# Side-chain changes in a minibinder against ElaA

The surface covered in this study centered on neighboring β-strands of ElaA, a protein from Enterobacterales. Loops and helices bordered these strands, presenting a mixture of nonpolar, polar and charged side chains to a 74-residue minibinder.

Target sequence: MDGDDLVGDNRHILGWHQDELVAYARILKSDNESDPVVIGRVIVSDAWRGAKLGQQLMAKTLESCGRHWPDKPLYLGAQAHLQPFYARFGFIPVTDVYDEDGIPHRGMAREVHQA

Starting binder sequence: NLAELRRALSEEEFKEEILRRAARKLRENSGMSEEEIREEIRDLRRFLRSGRVPPDGRYPDGGFLVVGASRLSQ

Computed backbone of the complex, before any changes:
Amino acid sequence: MDGDDLVGDNRHILGWHQDELVAYARILKSDNESDPVVIGRVIVSDAWRGAKLGQQLMAKTLESCGRHWPDKPLYLGAQAHLQPFYARFGFIPVTDVYDEDGIPHRGMAREVHQA
Amino acid sequence: NLAELRRALSEEEFKEEILRRAARKLRENSGMSEEEIREEIRDLRRFLRSGRVPPDGRYPDGGFLVVGASRLSQ
């Protein structure tokens, strides 16, 4: 049982327009139950012009997280200028701004259930 | 289009095509190393193998495909 560290329950969100992949995200579930579920690899093709496809990608991603891990907090590293976008989905800042590949980022978390 | 591709291929062929296109997108857009891409694709293949390819919510000009393991509790 303990030797099955590879049992992570990841999910992939692939957004398609016709037969072109235009959006992608990964949900990473660590086998460490104290870790949050991490949303990463958020990619939206430039040709699809911004927030509408990004909003749809996030909505689908959160739906999957809520269905599969309703009791887990979520974490992502946001590009700093997208903090208001992620805030609409309940994410709040939990790190200072940091540089990643020349782009300012900020860690953001969404708590479990905020009734 | 993706629906036509699904109908034109066996399910196994379609799954492999999804994997090829995902690998290409990651290679083109993410800055990931080849090792990271290989791990991501291995994970995706595991989940595709475990079940049917589910249809998901749609965008006006496209659709989403969500792939991942839930333990199948049948």

All structures and outcomes were computed predictions, and none was confirmed by experiment. Each mutant was made from, and compared with, the best design up to that point, called the parent sequence.

## 1. K25F

The predicted effect of K25F on binding was favorable. The starting binder could not be placed reliably on ElaA, whereas Phe25, in the mutant's second helix, rested against target strand residues Leu21 through Tyr24 and loop residues Ile43 and Ser45. An aromatic ring probably suited this largely nonpolar patch better than lysine, whose charge is costly to bury. The change was kept.

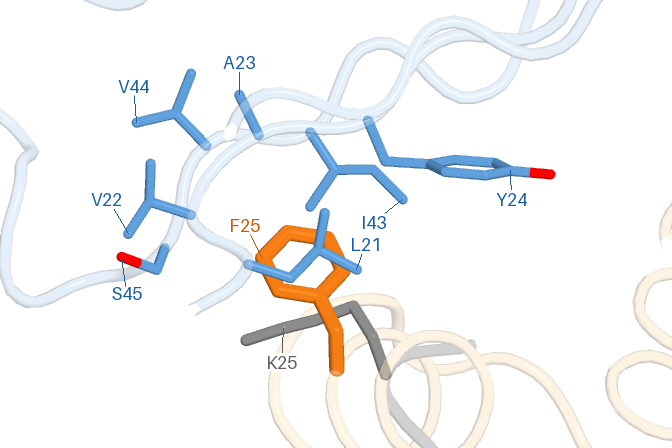
K25F, with the old side chain in gray, the new one in orange, and target residues including Leu21, Tyr24 and Ile43 in blue. In every panel, a dashed line is a polar contact in that particular model; the text counts only contacts that most of the models share.

## 2. G63I and V67P

Once G63I and V67P were made, the binder was predicted to grip the target far more tightly than the parent sequence did. Binder Gly63, in the strand, and Val67, in a loop, had formed backbone hydrogen bonds with target Trp16 and His12, respectively. The binder now shifted, leaving Ile63 grazing target Leu14 and Trp16, and Pro67 just reaching target Gln56.

Binder Leu65 and Val66 lost contacts with the target strand, while Phe25, Arg46 and Phe47 gained contacts with target Val44, Asn10 and Arg11, respectively. Isoleucine favors strands and proline restricts loops, so the benefit may have come through backbone shape, although neither change could be credited alone. Both were carried forward.

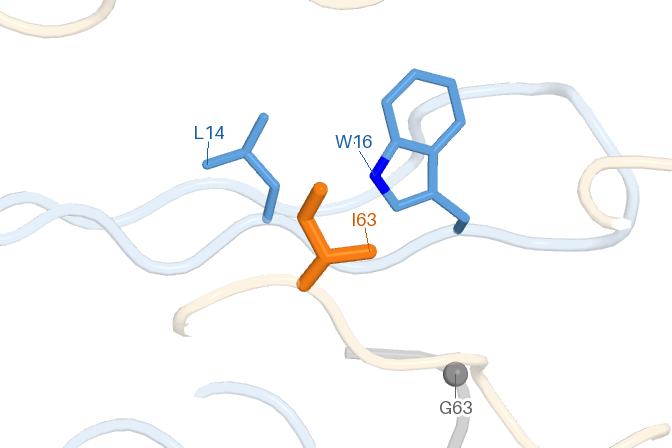
G63I near target Leu14 and Trp16, with the old binder superimposed on the new pose.

## 3. F25Q

Within the binder, the F25Q change decreased predicted affinity. Of the broad target patch that Phe25 had covered, glutamine retained only Leu21, and binder Arg46 lost its hydrogen bond to target Asn10. A polar amide apparently could not replace the nonpolar ring, so Phe25 stayed.

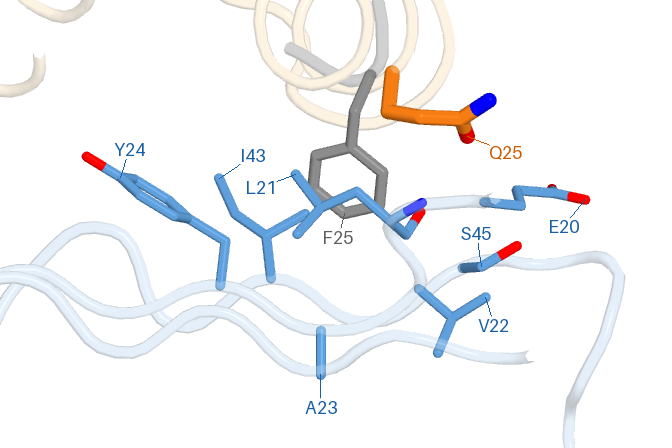
F25Q beside target Leu21, Val22, Tyr24 and Ile43.

## 4. I18R

I18R was expected to weaken the complex. Both side chains lay against target Trp16 from the second helix, but in the mutant, binder Asn1 and Leu2 lost their hold on target Gln18, and Leu2 left Trp16. New salt bridges from binder Arg21 and Arg24 to target Glu20 did not compensate. The long, charged arginine may have disrupted nonpolar packing around the tryptophan, and the change was dropped.

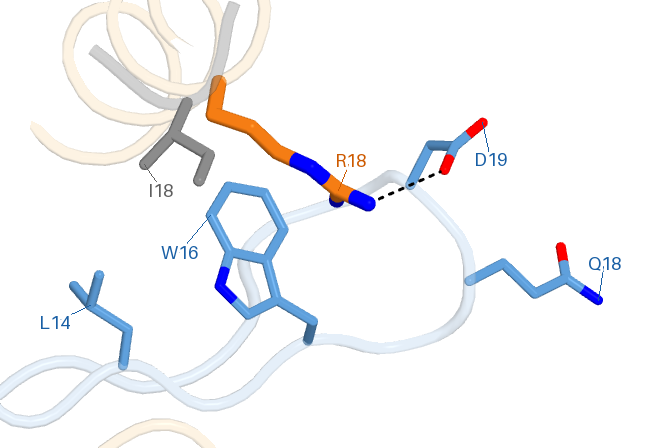
I18R near target Leu14, Trp16, Gln18 and Asp19.

## 5. N1S

With N1S, the modelled binder gripped the target about as well as before. At the binder's N-terminus, asparagine had leaned on target Gln18, whereas the shorter serine only brushed Gln18 and Asp19. New contacts from binder Val66 and Ala69 to target His17 brought no net advantage, and the parent sequence stood.

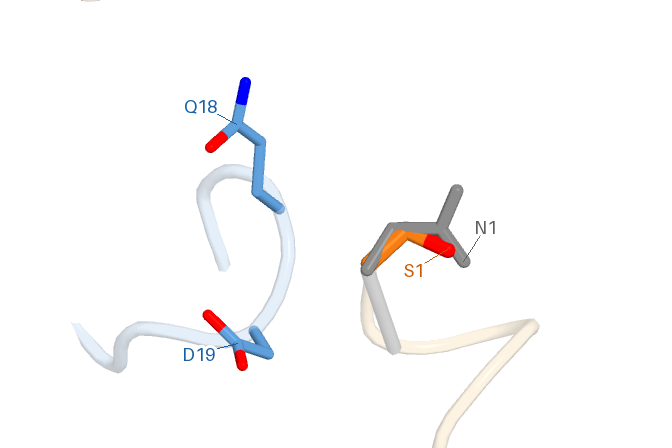
N1S beside target Gln18 and Asp19.

## 6. R71D and L72K

When R71D and L72K were applied, predicted binding remained about the same. In the binder's C-terminal loop, Arg71 had formed a salt bridge with target Glu20 and touched Trp48, while Leu72 had rested on target Arg49. Neither replacement made a lasting contact, and binder Phe25 lost target Val44. The tail therefore seemed to contribute little, and neither change was kept.

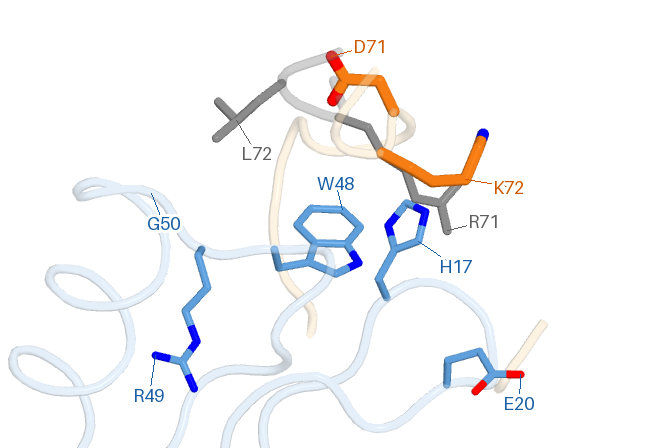
R71D and L72K near target Glu20, Trp48 and Arg49.

## 7. E40R

The computed effect of E40R on binding was favorable. Glu40, in the binder's third helix, had hydrogen-bonded to target Tyr24 and formed salt bridges with Arg26 and Arg41. Arginine kept only the packing against Tyr24 and Arg26, and brought a like charge near the latter.

However, binder Asp43 now paired with target Arg26, and the backbone of binder Ser30 hydrogen-bonded to target Arg41. Removing the glutamate may have freed these arginines for better-placed partners. The change entered the parent sequence.

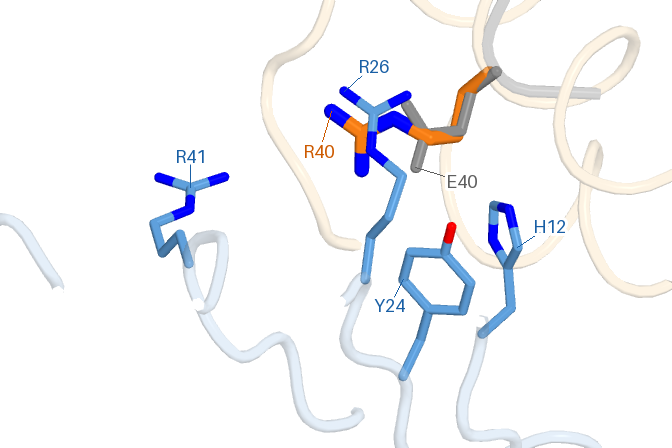
E40R among target His12, Tyr24, Arg26 and Arg41.

## 8. E39I

Once E39I was made, the binder was expected to hold the target about as tightly as the parent sequence did. Glu39, in the third helix, had no consistent partner in this comparison. Isoleucine reached target Asp5, and binder Arg46 gained a hydrogen bond to the backbone of target Leu6. Nonpolar contact with an aspartate probably offered little, and the change was set aside.

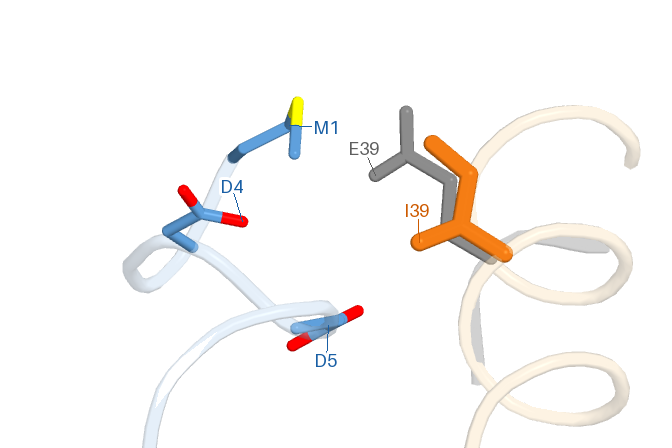
E39I near target Met1, Asp4 and Asp5.

## 9. G51I

Within the binder, G51I increased predicted affinity. Neither residue at this loop position touched the target consistently, so direct contacts did not explain the result. Farther along, binder Asp61 gained hydrogen bonds to Ser64 and His68 on a target helix, perhaps because replacing a flexible glycine steadied the loop. The change was kept.

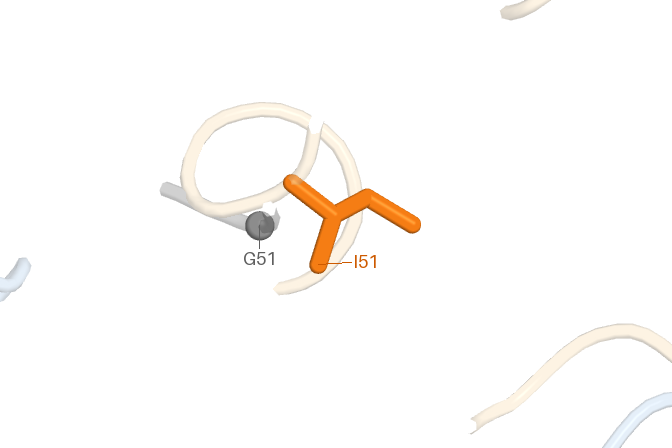
G51I, with no target residue close enough to be drawn.

## 10. N1S

In the updated parent sequence, N1S was expected to leave the complex about as stable as before. Serine again traded the terminal asparagine's packing on target Gln18 for glancing contact with Gln18 and Asp19, suggesting that this packing mattered little. Asn1 remained.

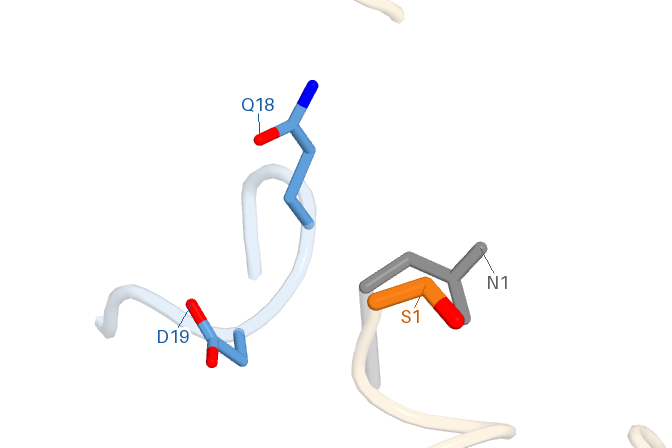
N1S next to target Gln18 and Asp19.

## 11. N29Q

With N29Q, the binder's predicted grip was about the same. Asn29, in the second helix, had hydrogen-bonded to the backbone of target Asp46. The longer glutamine preserved that bond and also reached the Asp46 side chain and Ser45. Added polar contacts may have merely replaced interactions with water, and the change was not adopted.

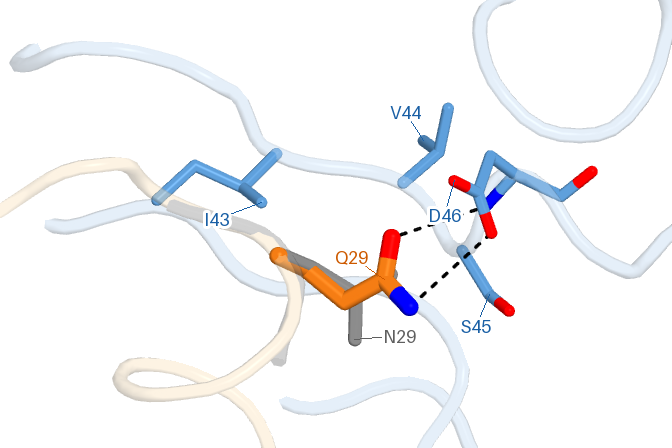
N29Q beside target Ile43 through Asp46.

## 12. I63P

When I63P was applied, modelled binding weakened. Proline sat against target Trp16, which isoleucine had only grazed, but binder Gly62 lost its backbone hydrogen bond with target Leu14. Despite gains elsewhere, binder Leu44 and Val66 also lost packing on target Leu14 and Gly15, respectively. Proline has a constrained backbone and no amide hydrogen, and probably distorted the binder's strand. Ile63 was retained.

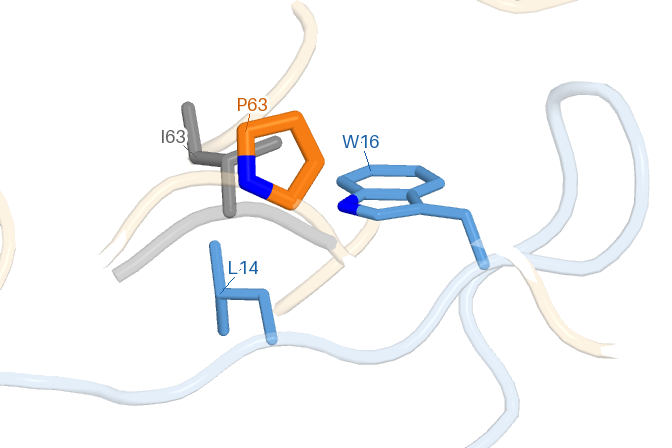
I63P beside target Leu14 and Trp16.

## 13. P67L and L72V

The predicted effect of P67L with L72V was neutral. Both lay in the binder's C-terminal loop. Leu67 made a backbone hydrogen bond to target Gln56, which proline had scarcely reached. Val72 preserved leucine's contacts with target Ala47 and Arg49 and added packing on Ala47. This loop appeared tolerant of either pair, and the parent sequence stood.

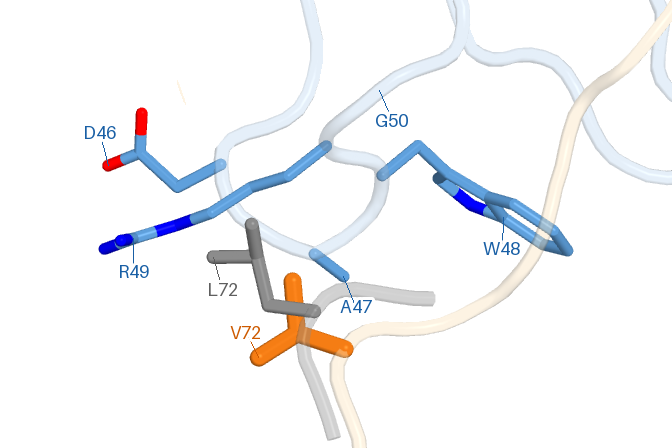
L72V near target Ala47, Trp48 and Arg49.

## 14. A69L

Once A69L was made, the binder was predicted to grip about as tightly as before. In the same loop, leucine kept alanine's contacts with target His17 and Trp48 and extended to Leu53, but binder Phe64 lost target Gln56. Gain and loss may have cancelled, and Ala69 stayed.

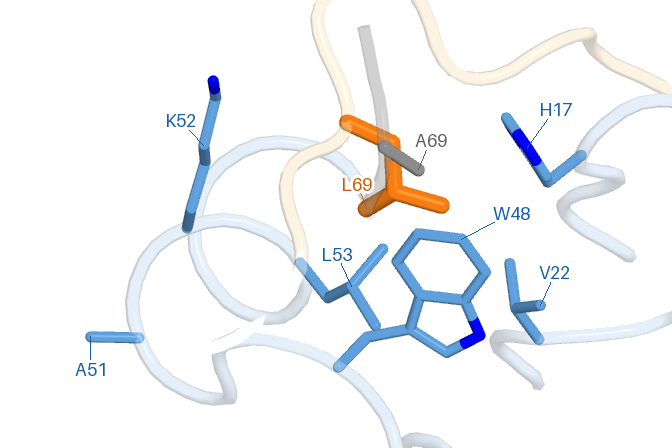
A69L among target His17, Trp48 and Leu53.

## 15. D43E and F47D

Within the binder's third helix, D43E and F47D together decreased computed affinity. Glu43 kept aspartate's links to target Asn10 and Arg26 but lost His12. Asp47 hydrogen-bonded to target His12, replacing phenylalanine's packing against Arg11 and His12. Binder Ser30 and Arg40 also lost contacts with target Arg41 and Tyr24, respectively. Either the longer acid or the missing ring could have been responsible, and both changes were dropped.

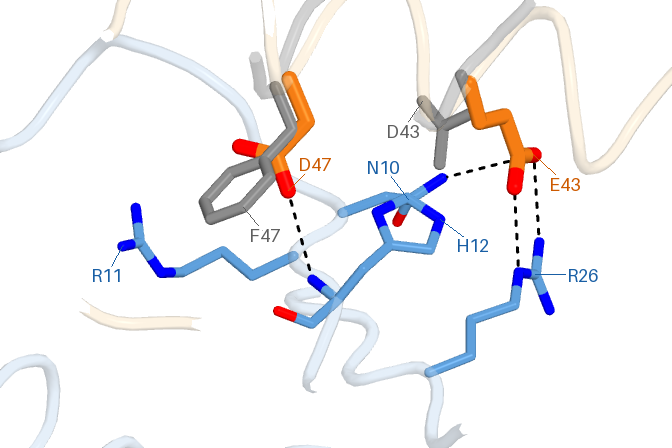
D43E and F47D near target Asn10, Arg11, His12 and Arg26.

## 16. N1S and N29Q

Together, N1S and N29Q were expected to leave the strength of the complex essentially unchanged. Ser1 again made only faint contact with the target, while Gln29 kept the bond to the backbone of target Asp46 and added packing on Ser45. Binder Ala69 lost target His17. Combining these individually neutral changes offered no advantage, and neither was kept.

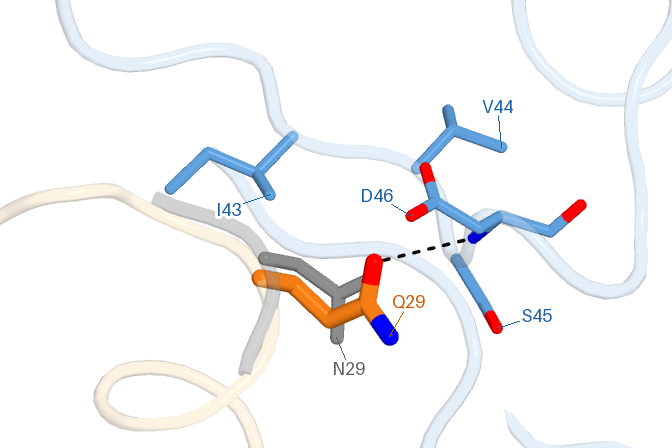
N29Q near target Ile43, Val44, Ser45 and Asp46.

## 17. D43H

With D43H, the binder was predicted to grip the target less well. From the third helix, Asp43 had hydrogen-bonded to target Asn10 and His12 and formed a salt bridge with Arg26. Histidine merely skimmed these residues. Its bulkier, usually neutral ring probably could not sustain a network built around a compact carboxylate, so Asp43 remained.

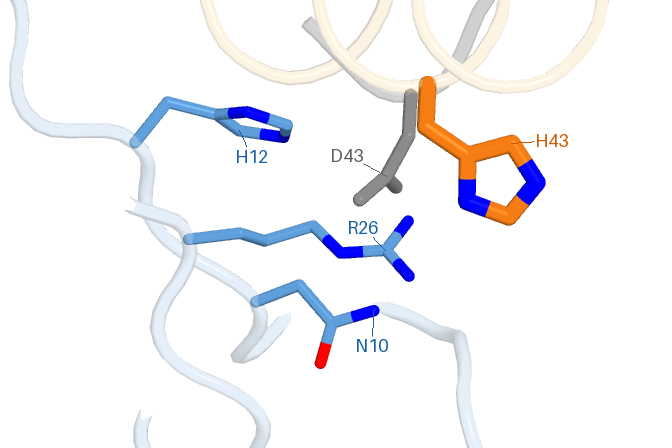
D43H beside target Asn10, His12 and Arg26.

## 18. R40T

When R40T was applied, computed binding stayed about the same. Threonine kept the packing on target Tyr24, lost Arg26 and hydrogen-bonded to Arg41. Binder Ser30 and Asp43 lost their links to those arginines, so these links were not indispensable. The earlier benefit at this position thus seemed to reflect removal of glutamate more than a need for arginine. The parent sequence was retained.

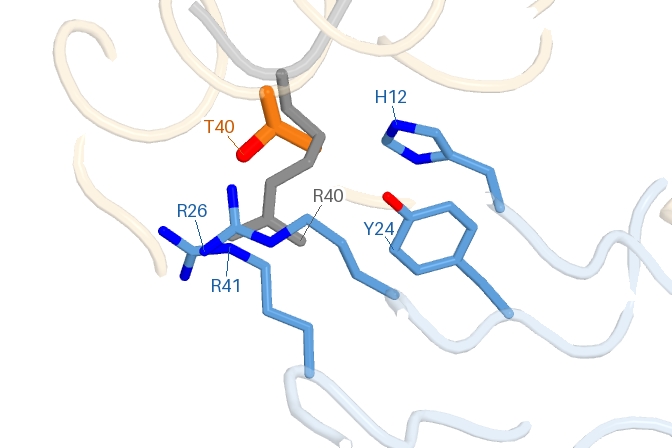
R40T among target His12, Tyr24, Arg26 and Arg41.

## 19. N29K and S50F

The predicted effect of N29K with S50F was neutral. Lys29 exchanged asparagine's hydrogen bond to the backbone of target Asp46 for a salt bridge with that residue and contact with Ser45. Binder position 50, in the third helix, had no regular target partner before or after, and Phe25 lost target Ala23. The salt bridge may have only offset these losses, and neither change was kept.

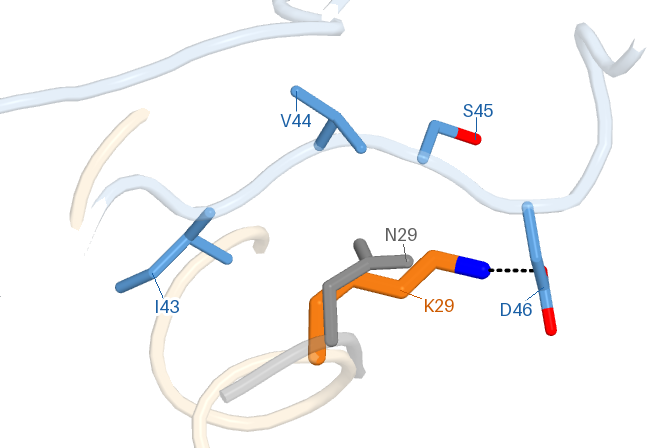
N29K beside target Ile43 through Asp46.

## What the predictions favored

The best design combined K25F, G63I, V67P, E40R and G51I. It ranked far above the start and had a confidently predicted interface.

Final binder sequence: NLAELRRALSEEEFKEEILRRAARFLRENSGMSEEEIRERIRDLRRFLRSIRVPPDGRYPDGIFLVPGASRLSQ

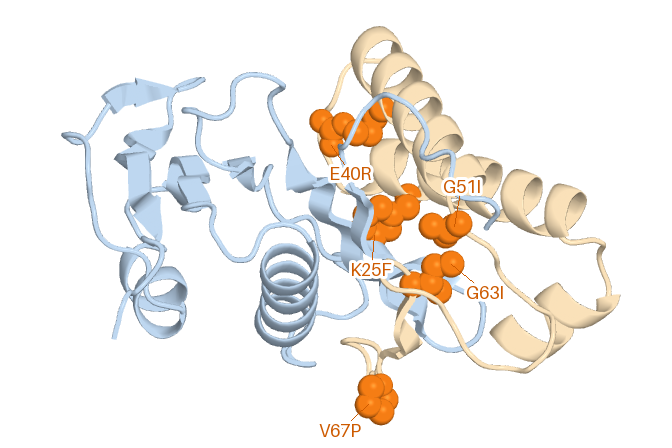
The final complex, with the target in pale blue, the binder in pale orange, and side chains that differ from the start as orange spheres.

The predictions favored a large nonpolar side chain at binder position 25, against the target patch around Val22, Tyr24 and Ile43, and a nonpolar one at position 18, against target Trp16. They also favored a short acid at position 43, facing target Asn10, His12 and Arg26, possibly supported by a ring at position 47. At position 40, arginine and threonine served about equally.

Backbone shape appeared to matter as well. In the final model, binder Gly62, Phe64 and Val66 paired with the target strand at Leu14 and Trp16, with the Phe64 and Val66 side chains covering nearby nonpolar surface. Ile51 and the combination of Ile63 and Pro67 probably helped indirectly, whereas extra contacts at positions 29, 39 and 69 brought no predicted gain. The choices to avoid were lysine or glutamine at position 25, arginine at 18, glutamate at 40, histidine at 43, Glu43 combined with Asp47, and proline in the strand at 63.